A Nanobody on the Helical Face of a VapC-Family PIN Domain

The surface to picture is built mostly from two helices, with a few loop residues and one strand residue at its edge. It belongs to a PIN domain ribonuclease of the VapC toxin family, from Halobacteriales. One helix offers the binder a mainly greasy strip, while the other carries arginines beside small alanines. The binder is a nanobody, which covers this surface with its three variable loops and some framework residues. The structures and the outcomes described here were all computed, not measured, and any of them could be mistaken.

Numbering runs sequentially along each chain. The target reads: MRCFDSTFVVDYLAGEQRTVDYLEEHADEAFSLPAVVLYEALEGGVRSAGPPEFRATRAHLSWADIAPFGETTALEAGRLQADLAERGRELNSADAMIGGTARELGATLVTADGDLTNDDVGAILDVDEY

The nanobody began as: QVQLQESGGGLVQAGGSLRLSCAASGNIFKIFAMGWYRQAPGKEREFVAAISSRGTTYYADSVKGRFTISRDNAKNTVYLQMNSLKPEDTAVYYCASAAGRYWGQGTQVTVSS

Backbone model:
């Protein structure tokens, strides 16, 4: 299972070929997006000059299931931050929520965020840089 | 190379029907949503309908109840059944996938009053 962060979604919605290639390469796997990642994509539409096109944005991301943020997800995000604190690291709240979602799912987190691709995060979270 | 090929456009009287087709090459169907967009002269391109690889459908409010999107996985083809056509539906209709990474060449739909 692959879980995608906002860096992937932004690049995908911008038409970046490497994101399309990544999905085709892993086409036999399940794909998920954390609910916070969906929100961030929709939030970008709210700041546009015209009316937001939430249905179009949701349709573009229909290749993934949406992973909810619940009590178990919150505990996994908290454990992730605690583990990183022991290594002298800290994620921002959104990245911790995304990482907690991936951990709850047992998924590989797919990202280009340097805050998530470093060796300290890689020691405790399954991360694939695209 | 991924190719999207539209067909089925034409001239029709108001209240009539047309069926558009979009054939896709490559593996686009198993991953990405397939969608229809339209552009009338002097206007921006607008979303019409989409169908996911799993069959979930999405419609613009302006076409709900009149247009139906469907897919044939054996033919790698999506269809747009357009019923109760109005003059304001006149546009070039484009098939698209992968969030606009792939586009067809377009097919003209003209609805006369």
């Amino acid at each position: 299972m692959r879980c995608f962060d906002s860096t992937f979604v932004v690049d995908y919605l911008a038409g970046e070929q490497r994101t399309v290639d990544y999905l085709e390469e892993h086409a036999d796997e399940a794909f998920s997006l954390p609910a916070v990642v969906l929100y961030e994509a929709l939030e970008g539409g709210v700041r546009s000059a015209g009316p937001p096109e939430f249905r179009a944005t949701r349709a573009h991301l229909s290749w993934a299931d949406i992973a909810p943020f619940g009590e178990t997800t919150a505990l996994e995000a908290g454990r992730l931050q605690a583990d990183l604190a022991e290594r002298g690291r800290e994620l921002n709240s959104a990245d911790a929520m995304i990482g907690g979602t991936a951990r709850e799912l047992g998924a590989t987190l797919v990202t280009a965020d340097g805050d998530l691709t470093n060796d300290d995060v890689g020691a405790i979270l399954d991360v694939d840089e695209y | 190379q991924v190719q999207l090929q539209e067909s089925g456009g034409g001239l029709v009287q108001a209240g009539g029907s047309l069926r558009l087709s979009c054939a896709a090459s490559g593996n686009i169907f198993k991953i990405f949503a397939m969608g229809w967009y339209r552009q009338a002269p002097g206007k921006e391109r607008e979303f019409v309908a989409a169908i996911s690889s799993r069959g979930t459908t999405y419609y613009a409010d302006s076409v709900k109840g009149r247009f139906t999107i469907s897919r044939d996985n054996a033919k790698n083809t999506v269809y747009l059944q357009m019923n109760s056509l109005k003059p304001e539906d006149t546009a070039v209709y484009y098939c698209a996938s992968a969030a606009g990474r792939y586009w067809g060449q377009g097919t003209q739909v003209t609805v006369s009053s």

On the target, Tyr12, Leu13, Val20 and Leu23 form the greasy strip, with Gln17 and Glu24 among them. Arg55, Ala56, Arg58, Ala59 and His60 lie on the other helix, and Asp65 sits on the strand. In the starting model, the binder's Ile31 and Phe32, from the first loop, packed against the greasy strip. Its Arg54, in the second loop, made a salt bridge with the target's Asp65, and its framework Asp61 made another with the target's Arg55. The third loop lay near Tyr12, Gly15, Gln17 and Val20. Each variant below was compared with the incumbent, the best design up to that point.

The first variant put leucine in place of Arg101, in the third loop. It is predicted to bind better than the starting design, and it became the incumbent. Arg101 had packed on the target's Gly15 and Val20 and hydrogen-bonded to Gln17. Leu101 gave up that hydrogen bond but packed on Gln17 and Val20. An uncharged, greasy side chain probably suits the neighborhood of Val20 better than a charged one. Elsewhere, the binder's Tyr58 gained packing on the target's Arg58.

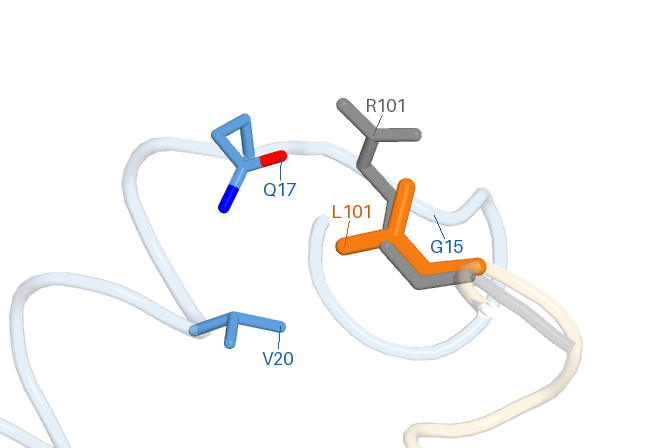
Leucine (orange) in place of Arg101 (gray), with the target's Gly15, Gln17 and Val20 in blue. Each close-up shows one of several predicted models, with close polar atoms joined by dashes; the text counts only contacts that most of the models share.

Another variant carried two replacements: glycine for Arg54 in the second loop, and proline for Ala98 in the third. It is a far poorer predicted binder, so the incumbent stayed. Arg54 had held the salt bridge with the target's Asp65, and Ala98 had made slight contact with Tyr12 and Val20. Glycine has no side chain with which to keep a salt bridge, which may account for part of the loss. The model gave no reliable placement for either new residue, and the pair cannot be separated here.

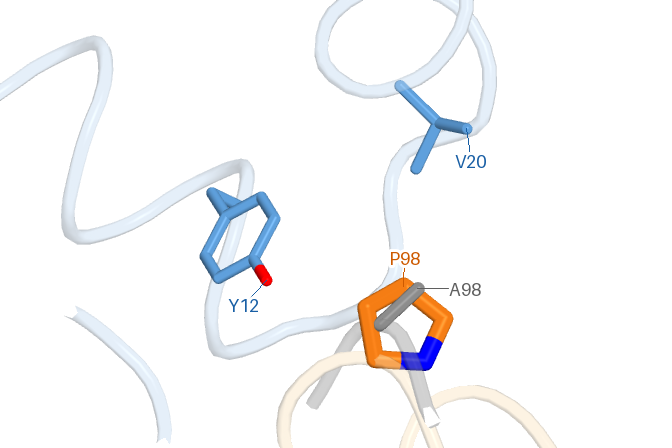
Proline in place of Ala98, near the target's Tyr12 and Val20.

Then came valine in place of Ala33, in the first loop, together with proline in place of Tyr58, in the second. This variant scores far below the incumbent, which was kept. Ala33 had only grazed Ala59 and Ser62 on the target, whereas Tyr58 had packed on Arg58 and Ala59. Proline lacks the aromatic ring that did this packing, a likely contributor. Neither new side chain was placed with confidence, though, and valine's share remains unknown.

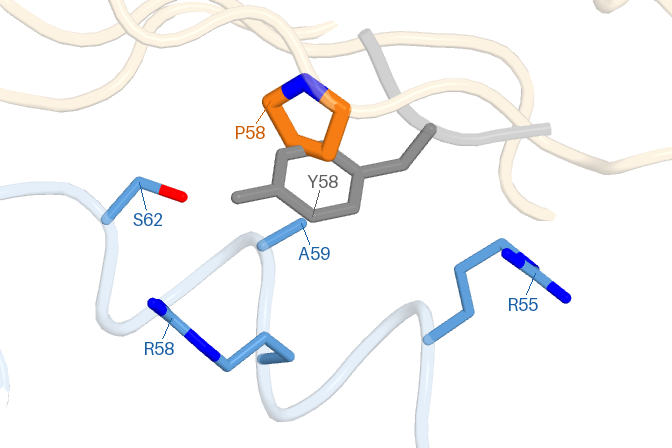
Proline in place of Tyr58, near the target's Arg55, Arg58, Ala59 and Ser62.

The same second-loop position was then changed alone, with aspartate in place of Tyr58. The replacement is predicted to diminish binding greatly, and the incumbent held. On charge alone, an acid beside the target's Arg55 and Arg58 might look attractive. Yet it would also remove the tyrosine ring that packed on Arg58 and Ala59, and that loss seems to have outweighed any benefit from charge. The new contacts could not be modelled reliably.

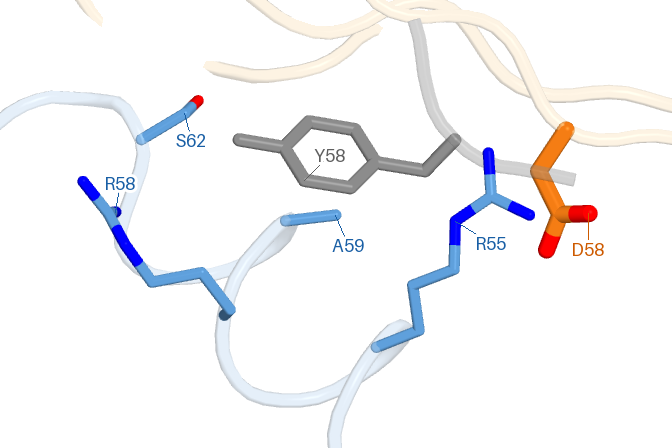
Aspartate in place of Tyr58, near the target's Arg55, Arg58, Ala59 and Ser62.

A further pair put lysine in place of Tyr59, in the second loop, and aspartate in place of Ala99, in the third. Affinity is expected to fall sharply, so the incumbent went forward unchanged. Tyr59 had lightly touched the target's Arg55, and Ala99 had packed on Tyr12, Leu13 and His60. Both replacements brought in charge: lysine near an arginine of like charge, and aspartate next to greasy Leu13. Either could have hurt, but the two were not tested apart, and neither was confidently placed.

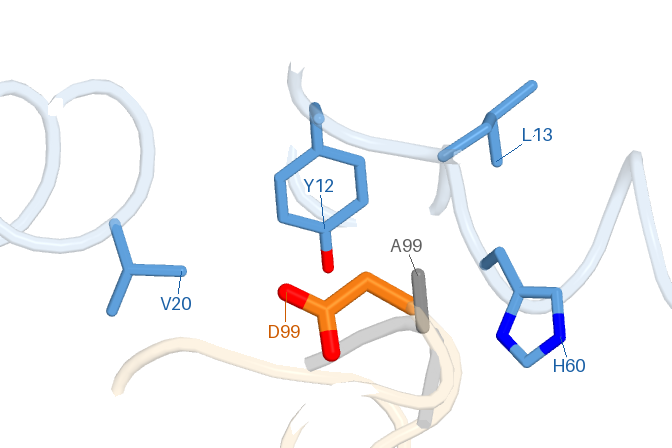
Aspartate in place of Ala99, with the variant laid onto the earlier design's pose, near the target's Tyr12, Leu13, Val20 and His60.

Next, glycine took the place of Ala98, in the third loop. This single replacement is predicted to make binding much worse, and the incumbent remained. Ala98 made only slight contact with the target's Tyr12 and Val20, so the change removed just one small methyl group from the edge of the interface. Glycine also makes a chain more flexible, which may have unsettled the loop. The contacts themselves do not explain so large a drop.

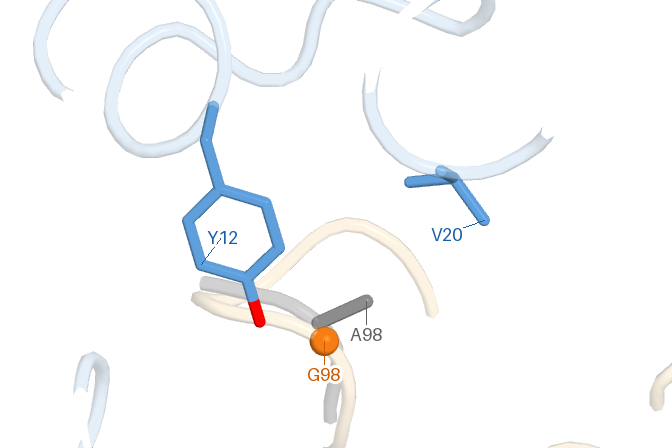
Glycine in place of Ala98, near the target's Tyr12 and Val20.

In the first loop, lysine was put in place of Ile28. The variant scores far below the incumbent, which was retained. Ile28 had brushed against the target's Glu24, and a lysine there might have been expected to find an attractive partner of opposite charge. The prediction gave no sign of such a gain, nor a dependable position for the lysine. The old contact was too slight to account for the result, so the cause stays open.

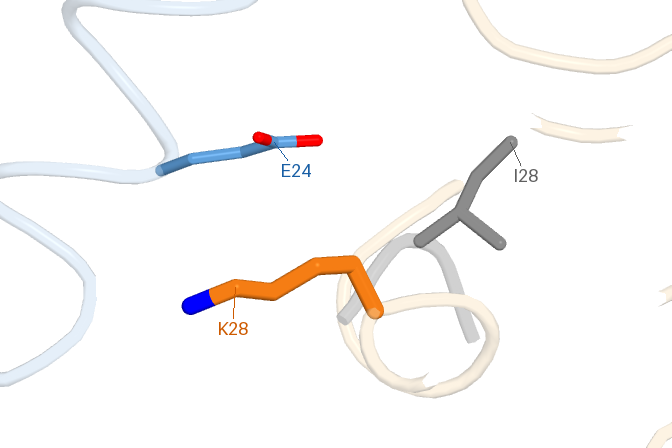
Lysine in place of Ile28, near the target's Glu24.

Two replacements came together in the following variant: alanine for Ser52, in the second loop, and proline for Gly100, in the third. Together they are predicted to boost binding, and the variant became the new incumbent. Ala52 kept the same faint contact with the target's Ser62 that Ser52 had made. Gly100 had made no steady contact, whereas Pro100 packed on Leu13, Ala14 and Gly15. Its neighbor Ala99 lost its packing on Tyr12 and Leu13. The added nonpolar contact makes proline a plausible source of the gain, but the pair was never split.

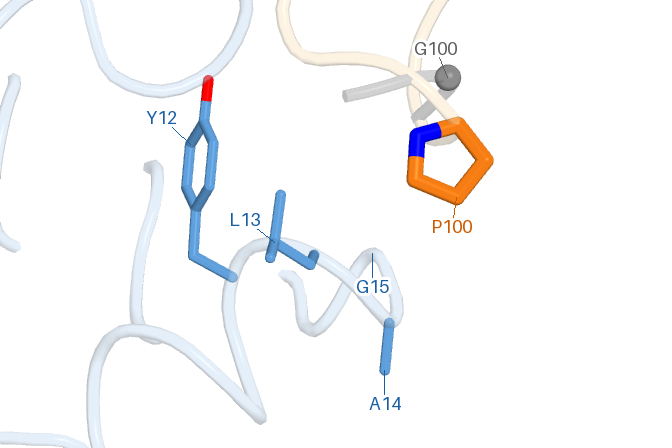
Proline in place of Gly100, near the target's Tyr12, Leu13, Ala14 and Gly15.

Against this new incumbent, one variant placed isoleucine for Ala50, in the second loop, and returned arginine to position 101 in place of leucine. It is a poorer predicted binder, and the incumbent stood. Ile50 packed on the target's Ala59 and His60, where Ala50 had barely reached Ala59. Arg101 packed on Gly15 and Val20, as Leu101 had, and added hydrogen bonds to Gln17 and to the backbone of Gly15. Meanwhile, the binder's Phe32 lost Trp63 and Tyr58 lost Arg58 and Ser62, though each picked up another neighbor. More contacts at the changed positions did not mean a better prediction, and the contacts do not show which replacement was to blame.

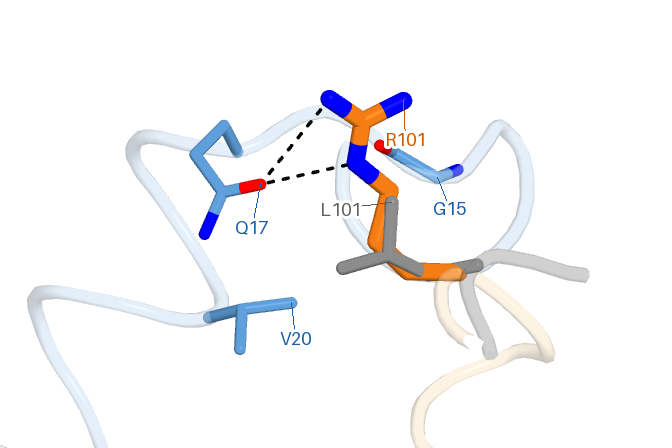
Arginine in place of Leu101, near the target's Gly15, Gln17 and Val20.

The binder's Tyr58 was then exchanged for glutamine, along with phenylalanine for Ala99. Predicted binding was worse, and the incumbent was kept. Tyr58 had packed on the target's Arg58, Ala59 and Ser62, while Gln58 kept only Ala59. Phe99 packed on His60, just as Ala99 had, so its added bulk brought no new partner. The shrunken contact of the nonaromatic glutamine may explain some of the loss, though the two replacements were not separated.

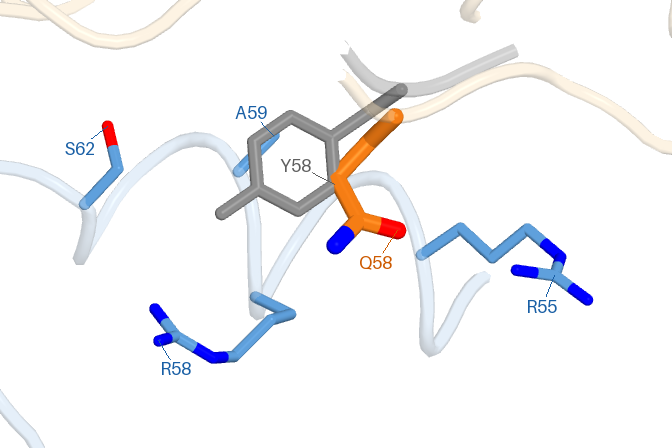
Glutamine in place of Tyr58, near the target's Arg55, Arg58, Ala59 and Ser62.

Another double variant combined asparagine for Ala50 with a return to glycine in place of Pro100. Affinity is expected to be much reduced, and the incumbent was untouched. Ala50 had only skimmed the target's Ala59, but Pro100 had packed on Leu13, Ala14 and Gly15. Glycine has no side chain to restore that packing, which may have contributed. Asparagine could have done harm too, and neither residue was modelled with confidence.

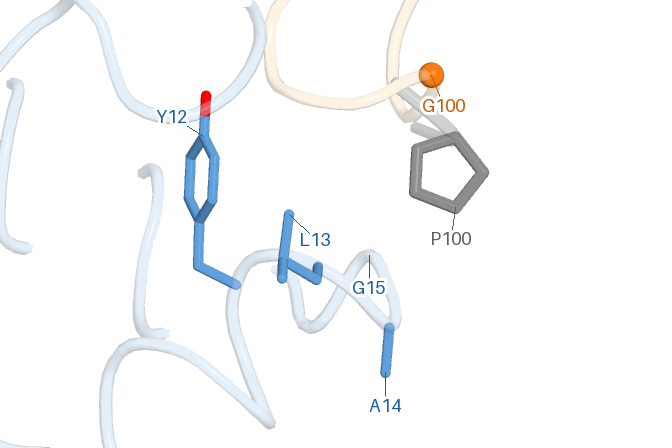
Glycine in place of Pro100, near the target's Tyr12, Leu13, Ala14 and Gly15.

At position 54, histidine replaced arginine. The variant scores level with the incumbent, which was therefore retained. Arg54 had formed the salt bridge with the target's Asp65. His54 instead made a hydrogen bond to the backbone of Ser62. One polar contact apparently made up for the other, so the salt bridge does not look indispensable in this prediction.

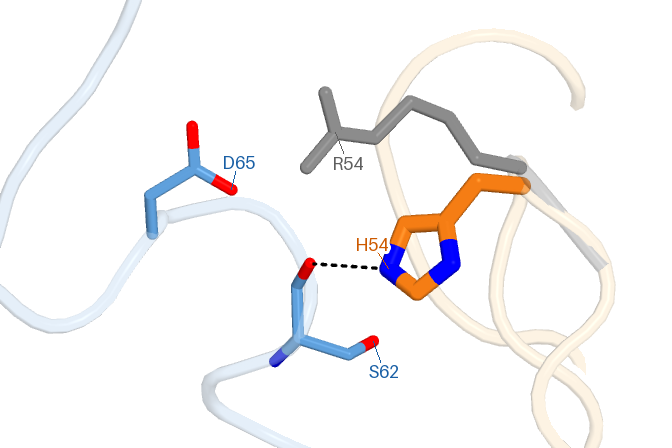
Histidine in place of Arg54, near the target's Ser62 and Asp65.

Proline in place of Ala98 was then tried alone. It is predicted to bind worse than the incumbent, which carried on. The old and new residues both packed on the target's Tyr12, so the listed contacts reveal no reason. Proline does restrict the backbone, and this may not have suited the loop.

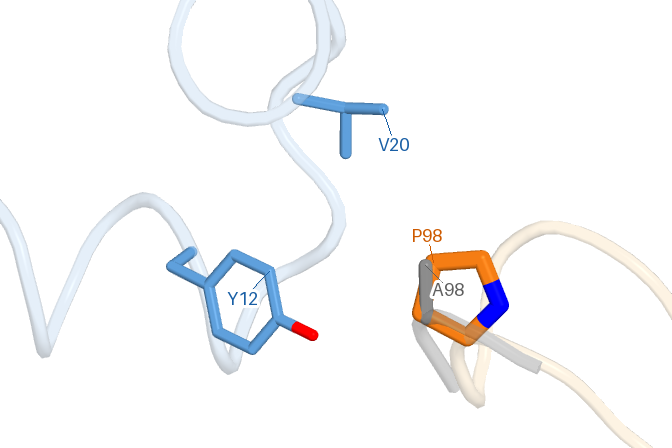
Proline in place of Ala98, near the target's Tyr12 and Val20.

One more pair set arginine in place of Ile31, in the first loop, and arginine in place of Leu101, in the third. The prediction is for much weaker binding, and the incumbent did not change. Ile31 had packed on the target's Leu23, Glu24 and Ala27, and Leu101 on Gly15 and Val20. Two greasy side chains thus gave way to charged ones, a likely cost beside Leu23 and Val20. How the loss divided between them is unknown, since neither arginine was reliably placed.

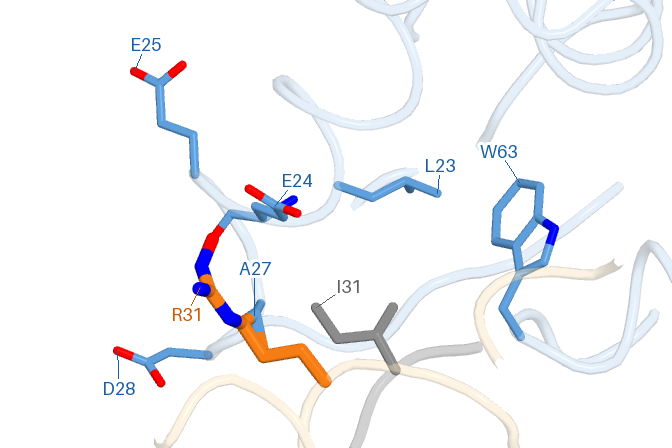
Arginine in place of Ile31, near the target's Leu23, Glu24, Glu25, Ala27, Asp28 and Trp63.

Glycine was next put in place of Ala99, in the third loop. This variant is predicted to bind better, and it replaced the incumbent. Ala99 had packed on the target's His60; Gly99 gave that up, and its backbone made a hydrogen bond to Tyr12. The binder's Ala98 gained packing on Val20, while Tyr58 lost Ser62 and Pro100 lost Ala14. The smallest residue may have let the loop settle closer to the greasy strip, though the contacts were a mix of gains and losses.

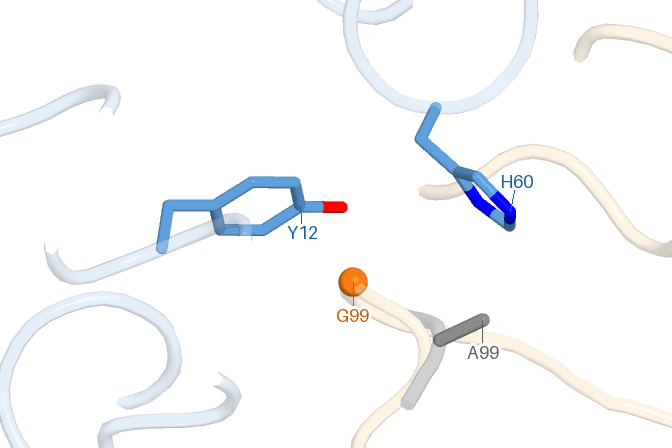
Glycine in place of Ala99, near the target's Tyr12 and His60.

That variant was the best of the series. It carried Ala52, Gly99, Pro100 and Leu101, and is predicted to bind far better than the starting design, though its modelled interface was only moderately confident. Its sequence is: QVQLQESGGGLVQAGGSLRLSCAASGNIFKIFAMGWYRQAPGKEREFVAAIASRGTTYYADSVKGRFTISRDNAKNTVYLQMNSLKPEDTAVYYCASAGPLYWGQGTQVTVSS

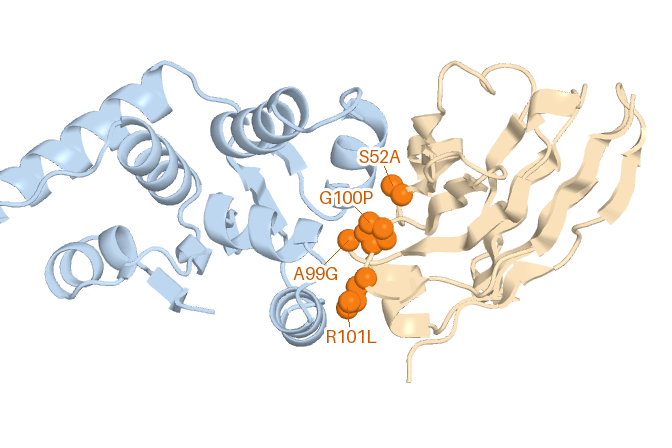
The whole final complex, with the target in pale blue, the binder in pale orange, and the side chains that differ from the start as orange spheres.

What, then, did this target want from a binder? Beside Gly15, Gln17 and Val20, the predictions favored leucine at position 101. Arginine scored lower there when compared directly, and both variants that restored it also fell, though each carried a second change. Facing Arg58 and Ala59, they favored keeping the aromatic ring of Tyr58. Aspartate alone was very costly, and proline and glutamine appeared only in losing pairs.

The third loop was sensitive to small changes. Position 98 favored alanine over both glycine and proline, and position 99 favored glycine over alanine. Aspartate and phenylalanine at 99 fared badly, but always with a partner. Proline at 100 looked helpful against Leu13, Ala14 and Gly15, yet it was never tested alone.

In the first loop, the predictions favored isoleucine over lysine at position 28, and probably a greasy residue at 31, beside Leu23. At position 54, arginine and histidine were equally acceptable, so a polar side chain able to reach Asp65 or Ser62 seems enough. Phe32 on the greasy strip, and Asp61 paired with the target's Arg55, persisted into the final model but were never varied, so their importance is only presumed. Overall, the predictions advise against placing charge on the greasy strip, giving up the ring at 58, or judging a replacement by its number of contacts alone.